Designing a minibinder against a UPF0102 protein

The target is the UPF0102 protein KHW56_06805 from Bacillota, and the sequence used here may be just one domain of it. The binder is a 65-residue miniprotein.

Target sequence: MNALGRFGEDHAARWLQESGCTVLERGWRFGHGEIDLIILDGEDLAFVEVKTRSPDYLVRPAEAVGPAKRRKLIETALYYTMEHPEYSGYQPRFDVMEIVAQPADGSWSILEQTYWKGAFDVNGSL

Starting binder: MRERYRVTWIIRFSEDAGELLDDIIEILYRIAEEMGISNLEITARRVRIDGRDYYRLSIDYEKEV

Co-folded model of the target and the binder:
Amino acid sequence: MNALGRFGEDHAARWLQESGCTVLERGWRFGHGEIDLIILDGEDLAFVEVKTRSPDYLVRPAEAVGPAKRRKLIETALYYTMEHPEYSGYQPRFDVMEIVAQPADGSWSILEQTYWKGAFDVNGSL
Amino acid sequence: MRERYRVTWIIRFSEDAGELLDDIIEILYRIAEEMGISNLEITARRVRIDGRDYYRLSIDYEKEV
Repeated sequence: MNALGRFGEDHAARWLQESGCTVLERGWRFGHGEIDLIILDGEDLAFVEVKTRSPDYLVRPAEAVGPAKRRKLIETALYYTMEHPEYSGYQPRFDVMEIVAQPADGSWSILEQTYWKGAFDVNGSL
Repeated sequence: MRERYRVTWIIRFSEDAGELLDDIIEILYRIAEEMGISNLEITARRVRIDGRDYYRLSIDYEKEV
């Protein structure tokens, strides 16, 4: 993972903690799947995808997580849930946080941040 | 010692929900094989909550403690 991606994930984790969430895992892996952040948010167990990009007019805002990526995230989340039955009382939720950042003074400066709770589910829409 | 667990997922119902549910069930059996999980039982039941249809997916399995 490059420096921009690490910055985005670190920022997302701090922002979620400051928002009252509990961060359970960072970069959790099983097989070929990875979940950027796993958190408790009230009664929900949220699996968070953090998308970090530089400002570039040719880079479109990513569409919602595509079908193949969604299925892989669901697979990885199911494995986590079965490995950690202590969280069986929580409702699973899939989130996306998008961060746009650029280099500034030896670090990164955030230009935009958008957090979608429940960005996708099995029905893909309403 | 083996303990039995139940994990419940509430999945919003849609035209595509049947296909995705089938995919999830296939994934669960694959995960169970990889983890050596026994007595895997998967139940999906349509439920209505606040006027909207959902699937309640129940995943029951045994795990060594």

The site centers on a target helix that presents Arg71, Glu75, Leu78, Tyr79, Met82 and Glu83. Around it lie Phe30, the loop residue Pro85, the strand residues Gln91, Pro92 and Phe94, and a C-terminal stretch from Asp121 to Leu126. The binder meets this surface mainly with its first strand and first helix.

All structures and binding effects here are computed, by modelling each interface and scoring it, and none is measured. A script chooses the mutations, always in the binder. Each variant is built on the running best, initially the starting binder, and compared with it.

1. Q: What do Ser14Asp and Glu34Lys do together? A: The pair is predicted to be neutral. In the binder's loop, Asp14 only grazes target Asn123, as serine does. On the helix, Lys34 leans more firmly on target Phe30 than glutamate does, but that brings no net benefit, and neither mutation is kept.

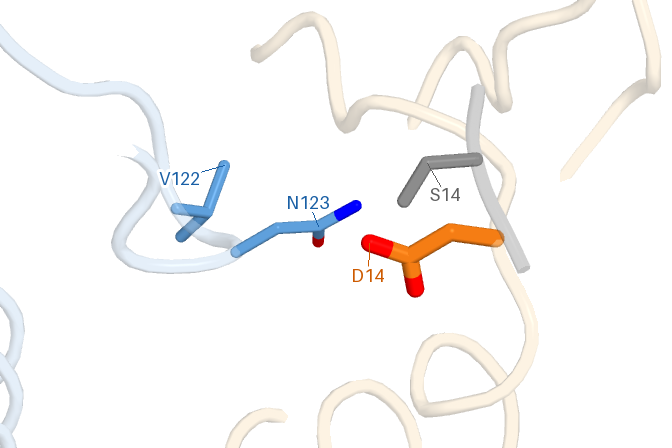
Ser14Asp beside target Val122 and Asn123, with the old side chain gray, the new one orange and target residues blue. The close-ups each come from a single predicted structure, whose polar contacts are dashed; the text follows the consensus of the predictions, so the two can differ.

2. Q: How does a variant with Tyr5Phe, Ile11Val and Met35Arg fare? A: Predicted affinity rises, and it becomes the running best. On the first strand, Phe5 and Val11 preserve the contacts with target Pro85 and Val122. On the helix, Met35 rests against target Tyr79 and Glu83, whereas Arg35 reaches target Phe30 and forms a salt bridge with Glu83. Binder Lys63 also trades its backbone hydrogen bond to that glutamate for a salt bridge. Charge pairing is a plausible cause, though the three mutations share the credit.

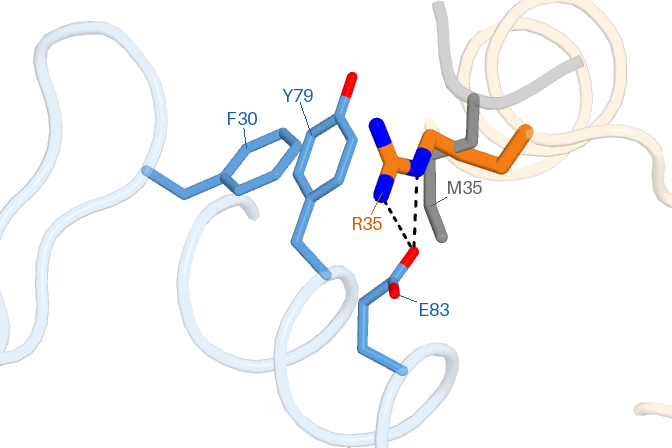
Met35Arg with target Phe30, Tyr79 and Glu83.

3. Q: What follows from Arg12Pro, Phe13Ile and Arg35Leu? A: Predicted binding is weaker, so all three are dropped. Leu35 touches target Tyr79 and Glu83 but cannot form arginine's salt bridge. Pro12 still meets target Asp121, though proline removes a backbone hydrogen-bond donor from the strand, and position 13 has no lasting target contact either way. Binder Glu26 pairs with target Arg71, but binder Arg30 also nears that positive charge, so several causes are possible.

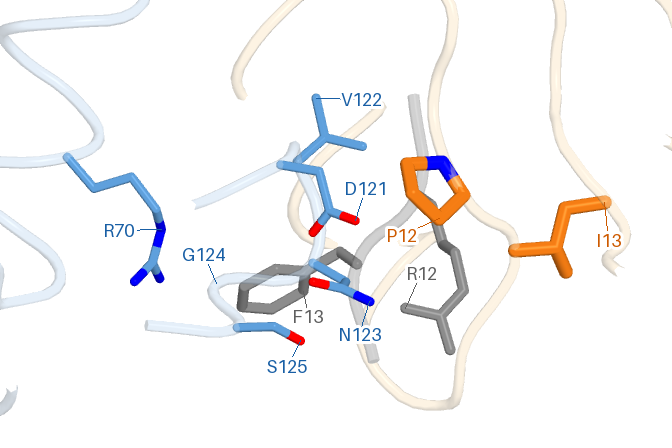
Arg12Pro and Phe13Ile near target Arg70 and the stretch from Asp121 to Ser125.

4. Q: What is the effect of Leu20Ile, Ile27Ala and Tyr54Trp? A: The variant is about level by the score and is not adopted. On the helix, Ile20 holds target Val122 but releases Asn123, while the smaller Ala27 holds target Glu75 but no longer reaches Leu78. Trp54 loses tyrosine's faint contact with target Asn123. Binder Ile31 also slips off target Leu78 and Met82. Gains elsewhere, including a salt bridge from binder Arg12 to target Asp121, may compensate.

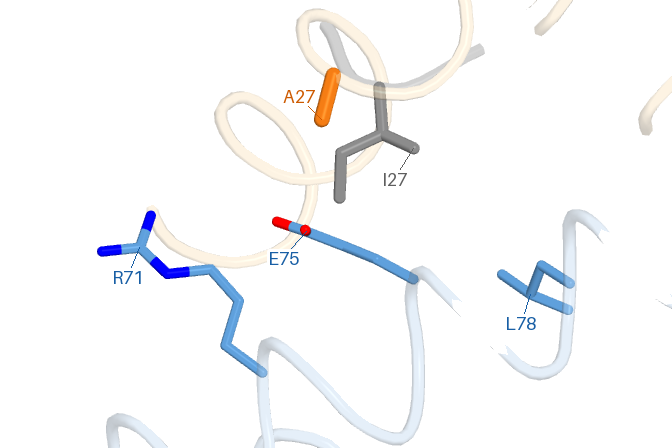
Ile27Ala with target Arg71, Glu75 and Leu78.

5. Q: How do Phe5Ile, Trp9Tyr and Ile10Val, all on the first strand, affect the design? A: They are predicted to be deleterious and are discarded. Trp9 spreads across target Ala77, Leu78, Pro92, Phe94 and Val122. Of these, Tyr9 retains only Leu78 and Pro92, while adding a hydrogen bond to target Thr81. Ile5 still meets target Pro85, but Val10 draws back from target Gln91. The smaller ring at position 9 is a likely contributor.

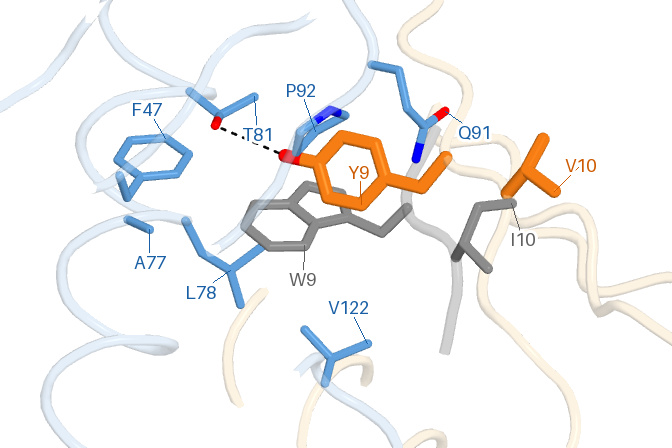
Trp9Tyr and Ile10Val among target Phe47, Ala77, Leu78, Thr81, Gln91, Pro92 and Val122.

6. Q: What happens with Ile24Val and Arg35Tyr on the helix? A: Predicted affinity falls sharply, and the running best stands. Ile24 sits against target Val122, whereas the shorter valine only brushes target Leu78. Tyr35 lies against target Phe30 and Tyr79 but has no charge to offer Glu83. Both replacements of Arg35 lose that salt bridge, which suggests it matters, although neither is tested alone.

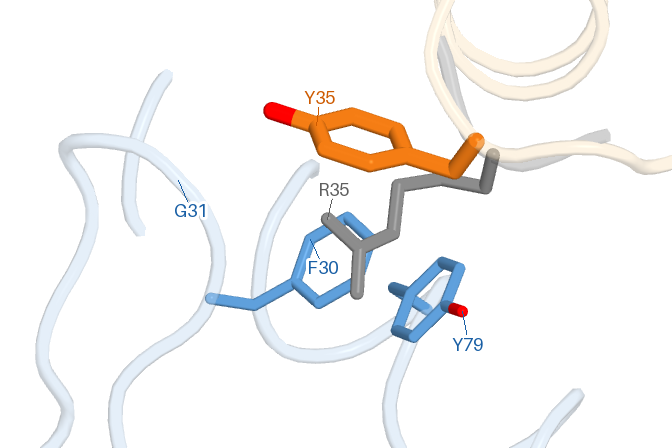
Arg35Tyr with target Phe30, Gly31 and Tyr79, the old binder overlaid on the new pose.

7. Q: What does Trp9Val do by itself? A: It is inferior by the score, so tryptophan stays. Valine suits a strand, but here it makes no persistent contact with the target, giving up the whole patch around Leu78, Pro92 and Phe94. This isolated mutation supports the inference that the patch needs a broad hydrophobic side chain, as the tyrosine variant also suggests.

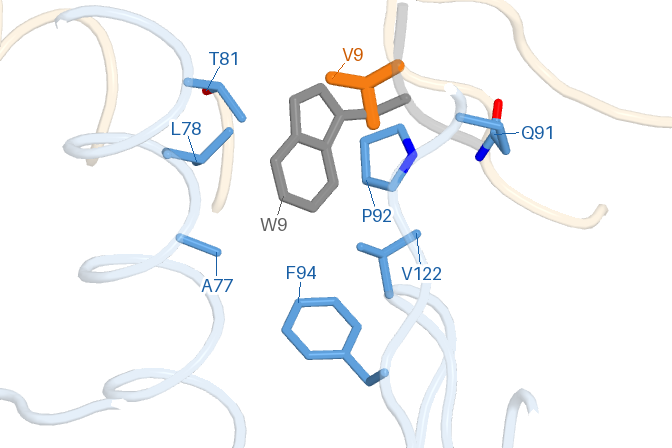
Trp9Val facing target Ala77, Leu78, Thr81, Gln91, Pro92, Phe94 and Val122.

8. Q: Where do Arg6Thr and Ile31Trp take the design? A: Predicted binding weakens, and both are set aside. Strand position 6 skims target Ser88 with either residue. On the helix, Ile31 nestles among target Leu78, Tyr79 and Met82. Tryptophan gains a hydrogen bond to target Glu83 but loses Leu78, and binder Ile37 comes away from Met82. The large ring may fit this spot poorly.

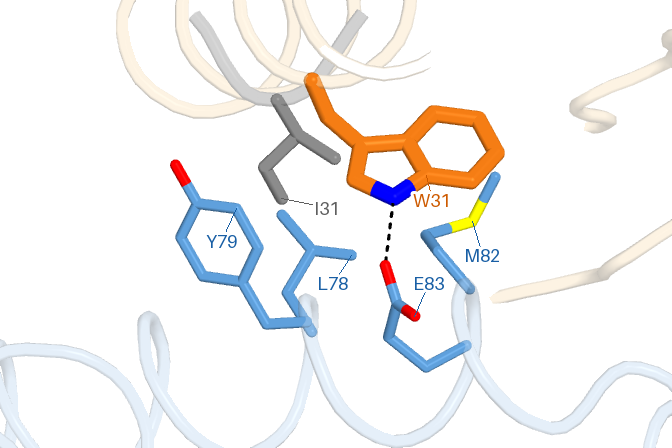
Ile31Trp with target Leu78, Tyr79, Met82 and Glu83.

9. Q: What about Ile37Leu with Tyr54Leu? A: This pair is predicted to be deleterious and is not kept. Ile37, in a binder loop, presses against target Met82, while leucine hardly reaches it, and binder Ile59 loses Met82 too. Leu54 gives up only a marginal contact with target Asn123. Thinner coverage of the methionine is a reasonable explanation.

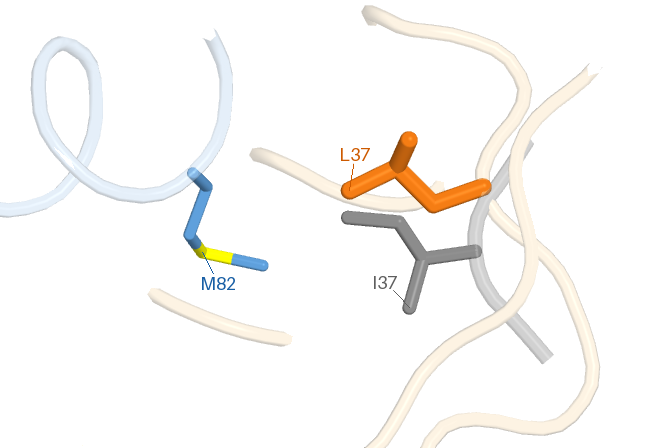
Ile37Leu beside target Met82.

10. Q: How does Ile37Phe fare alone? A: Predicted binding is stronger, making this the running best. Phenylalanine contacts target Met82 as isoleucine does, but its ring probably offers a better surface for the flexible, sulfur-containing side chain. Binder Lys63 also regains its hydrogen bond to the backbone of target Glu83, while binder Ile27 loses touch with target Leu78.

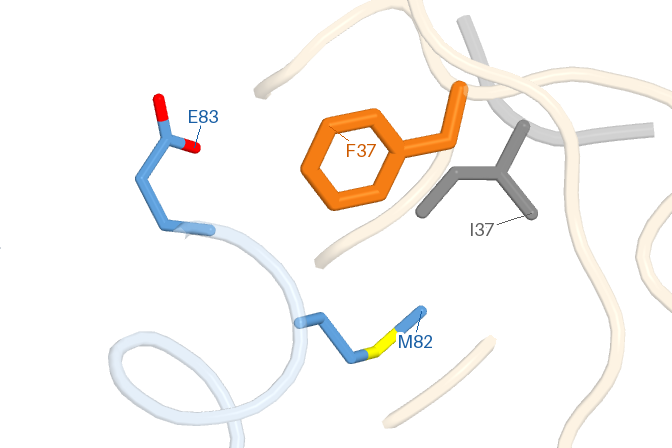
Ile37Phe with target Met82 and Glu83.

11. Q: What comes of Ile10Pro and Ile31Val? A: The variant is far inferior by the score and is dropped. Val31 keeps target Tyr79 but falls short of Leu78 and Met82. Pro10 settles against target Pro92, replacing isoleucine's light touches on Gln91 and Val122, while neighboring binder Val11 loses Val122. A strand distorted by proline and an underfilled space at position 31 could both contribute.

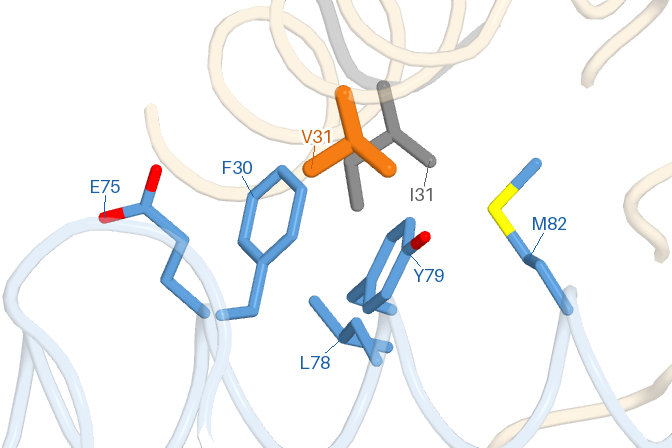
Ile31Val with target Phe30, Glu75, Leu78, Tyr79 and Met82.

12. Q: How does the design respond to Arg12Ile and Ile31Leu? A: Predicted affinity drops steeply, and neither is retained. Ile12 lacks arginine's charge but preserves the contact with target Asp121 and the backbone hydrogen bond to Asn123. Leu31 meets target Phe30 and Tyr79, abandoning Leu78 and Met82, and binder Leu20 and Ile24 lose target Val122. Leucine and isoleucine are the same size, so branching may matter at position 31.

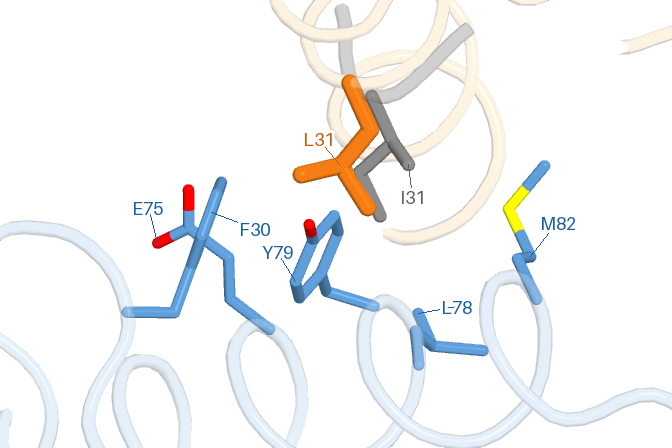
Ile31Leu with target Phe30, Glu75, Leu78, Tyr79 and Met82.

13. Q: What do the helix mutations Asp16Arg and Leu20Ile produce? A: They are predicted to be beneficial, and both carry forward. Position 16 has no stable target contact before or after, and Ile20 keeps target Asn123 while losing Val122. Elsewhere, binder Trp9 gains a hydrogen bond to target Thr81, and binder Ile10 closes on target Gln91. The mutated residues' own contacts do not explain the gain.

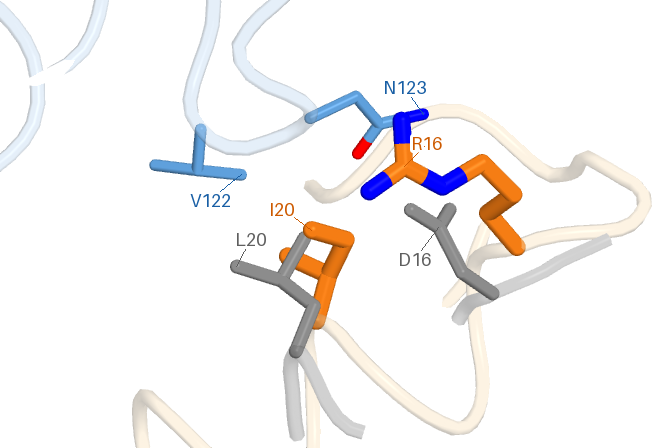
Leu20Ile and Asp16Arg near target Val122 and Asn123.

14. Q: What is the result of Lys63Tyr on the third strand? A: Predicted binding is much weaker, so lysine remains. In the running best, Lys63 only lightly touches target Met82, Glu83 and Pro85, and tyrosine makes no regular contact. Losing a positive charge near Glu83 may hurt, but such faint contacts do not account for the size of the effect.

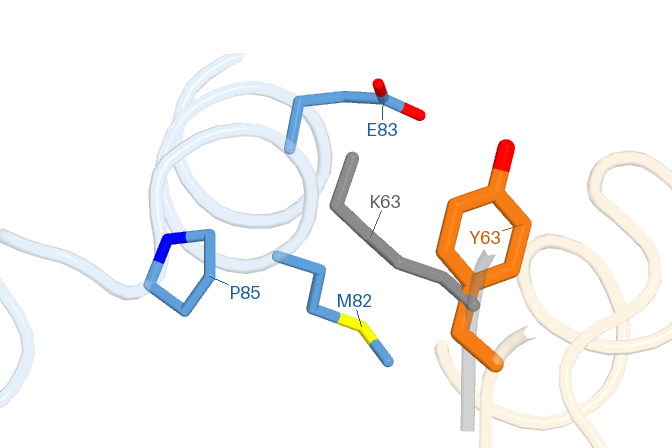
Lys63Tyr near target Met82, Glu83 and Pro85.

15. Q: How do Ile10Leu and Asp23Glu compare with the running best? A: The variant is superior by the score and takes its place. Leu10 maintains the strand's contact with target Gln91. On the helix, Asp23 has no consistent partner, whereas the longer Glu23 reaches target Leu126. Binder Ile24 joins it there, and binder Arg16 hydrogen-bonds to that leucine's backbone. Engaging the end of the target chain may be what helps.

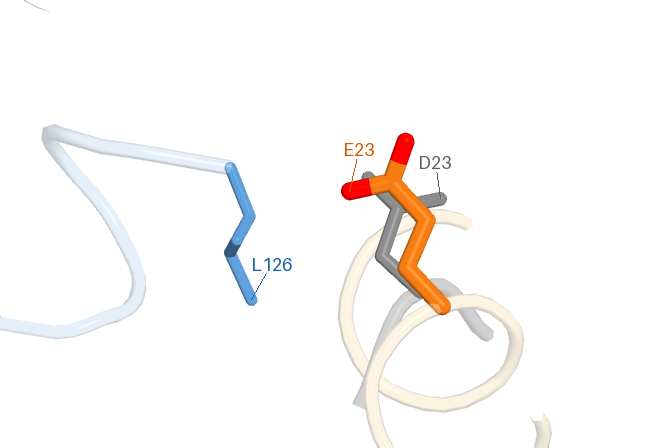
Asp23Glu beside target Leu126.

16. Q: What happens on introducing Thr8Ile and Arg16Phe? A: Predicted affinity falls, and both are discarded. Strand position 8 is peripheral, with isoleucine skimming target Pro92 and losing threonine's slight contact with Ser88. Phe16 cannot donate arginine's hydrogen bond to the backbone of target Leu126, and binder Glu23 and Ile24 lose that residue as well. Arginine may therefore help tether the target's tail.

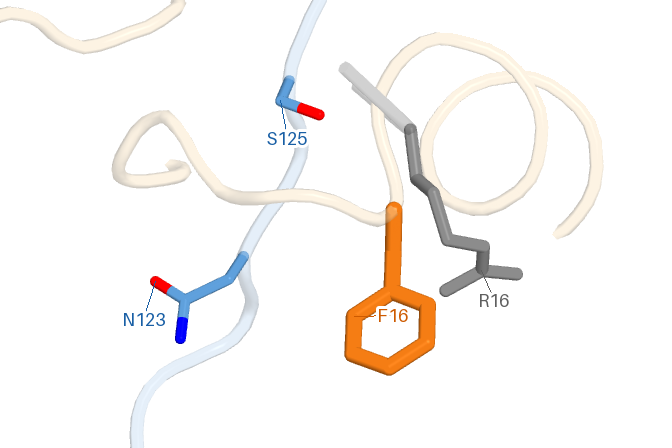
Arg16Phe near target Asn123 and Ser125, the old binder overlaid on the new pose.

17. Q: What do Thr8Ser, Ser14Asp and Ile20Val achieve together? A: Predicted affinity rises, giving a new running best. Ser8 stays marginal beside target Pro92. Asp14 now hydrogen-bonds to target Asn123, which serine only grazes, and Val20 adds target Val122 to isoleucine's contacts with Asn123 and Leu126. Ser14Asp forms no such bond in the first variant, so its contribution probably depends on its surroundings.

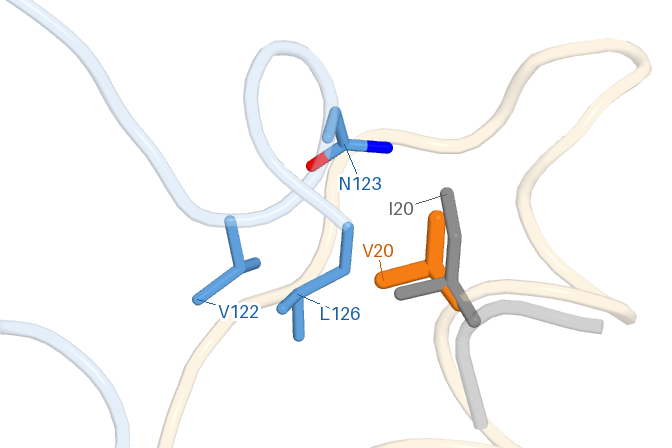
Ile20Val with target Val122, Asn123 and Leu126.

18. Q: What is the outcome of Glu23Asp, Phe37Tyr and Leu40Ser? A: The set is predicted to be neutral and is not carried forward. Asp23 still touches target Leu126, so glutamate's length is not essential for that contact. Tyr37 keeps a ring on target Met82 and adds hydrogen bonds to its backbone and to Glu83, while Ser40 loses leucine's faint touch on Met82. Losses elsewhere, including binder Val11 from target Val122, may offset the new bonds.

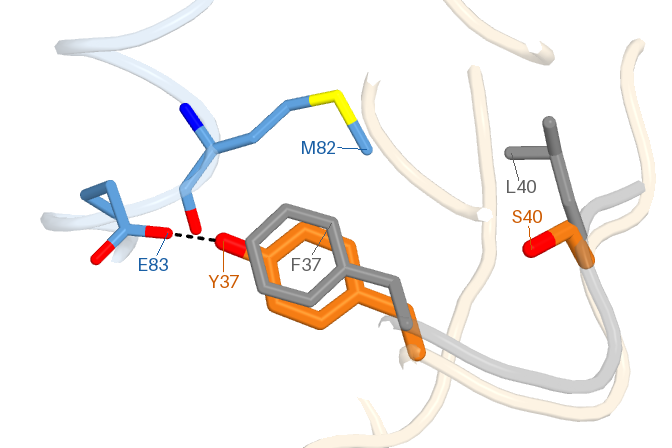
Phe37Tyr and Leu40Ser with target Met82 and Glu83.

The overall best is variant 17, which carries Tyr5Phe, Thr8Ser, Ile10Leu, Ile11Val, Ser14Asp, Asp16Arg, Leu20Val, Asp23Glu, Met35Arg and Ile37Phe. Its predicted binding is far stronger than the starting binder's, and its interface is modelled with confidence.

Final binder: MRERFRVSWLVRFDERAGEVLDEIIEILYRIAEERGFSNLEITARRVRIDGRDYYRLSIDYEKEV

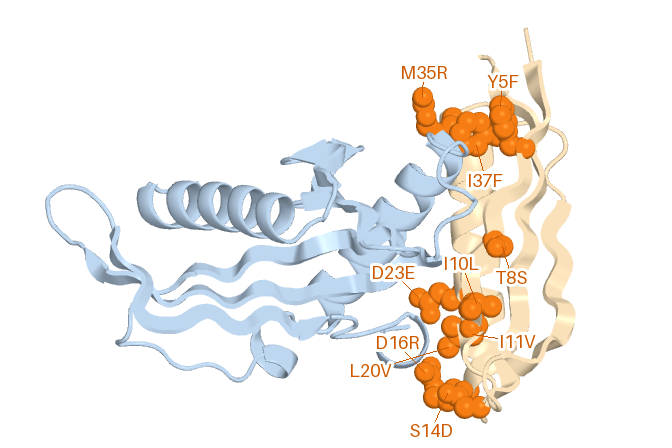
The whole final complex, with the target pale blue, the binder pale orange and side chains that differ from the start as orange spheres.

So what does this target want? The predictions favor a hydrophobic core built on binder Trp9, covering the patch around target Leu78, Pro92 and Phe94, and binder Ile31, fitted among target Leu78, Tyr79 and Met82. They also favor an aromatic ring at binder position 37 against Met82, and positive residues, binder Arg35 and Lys63, near target Glu83. Along the target's tail, they favor compact aliphatic residues at binder positions 11, 20 and 24 around Val122, with binder Asp14 and Arg16 hydrogen-bonding to Asn123 and the Leu126 backbone.

The predictions argue against shrinking binder Trp9 or putting tyrosine in place of Lys63, each tested alone. With less certainty, since other mutations come along, they disfavor reshaping binder Ile31, replacing Arg16 or Arg35 with uncharged residues, and putting proline in the first strand. Extra hydrogen bonds do not guarantee stronger predicted binding, especially when they come at the cost of hydrophobic contact.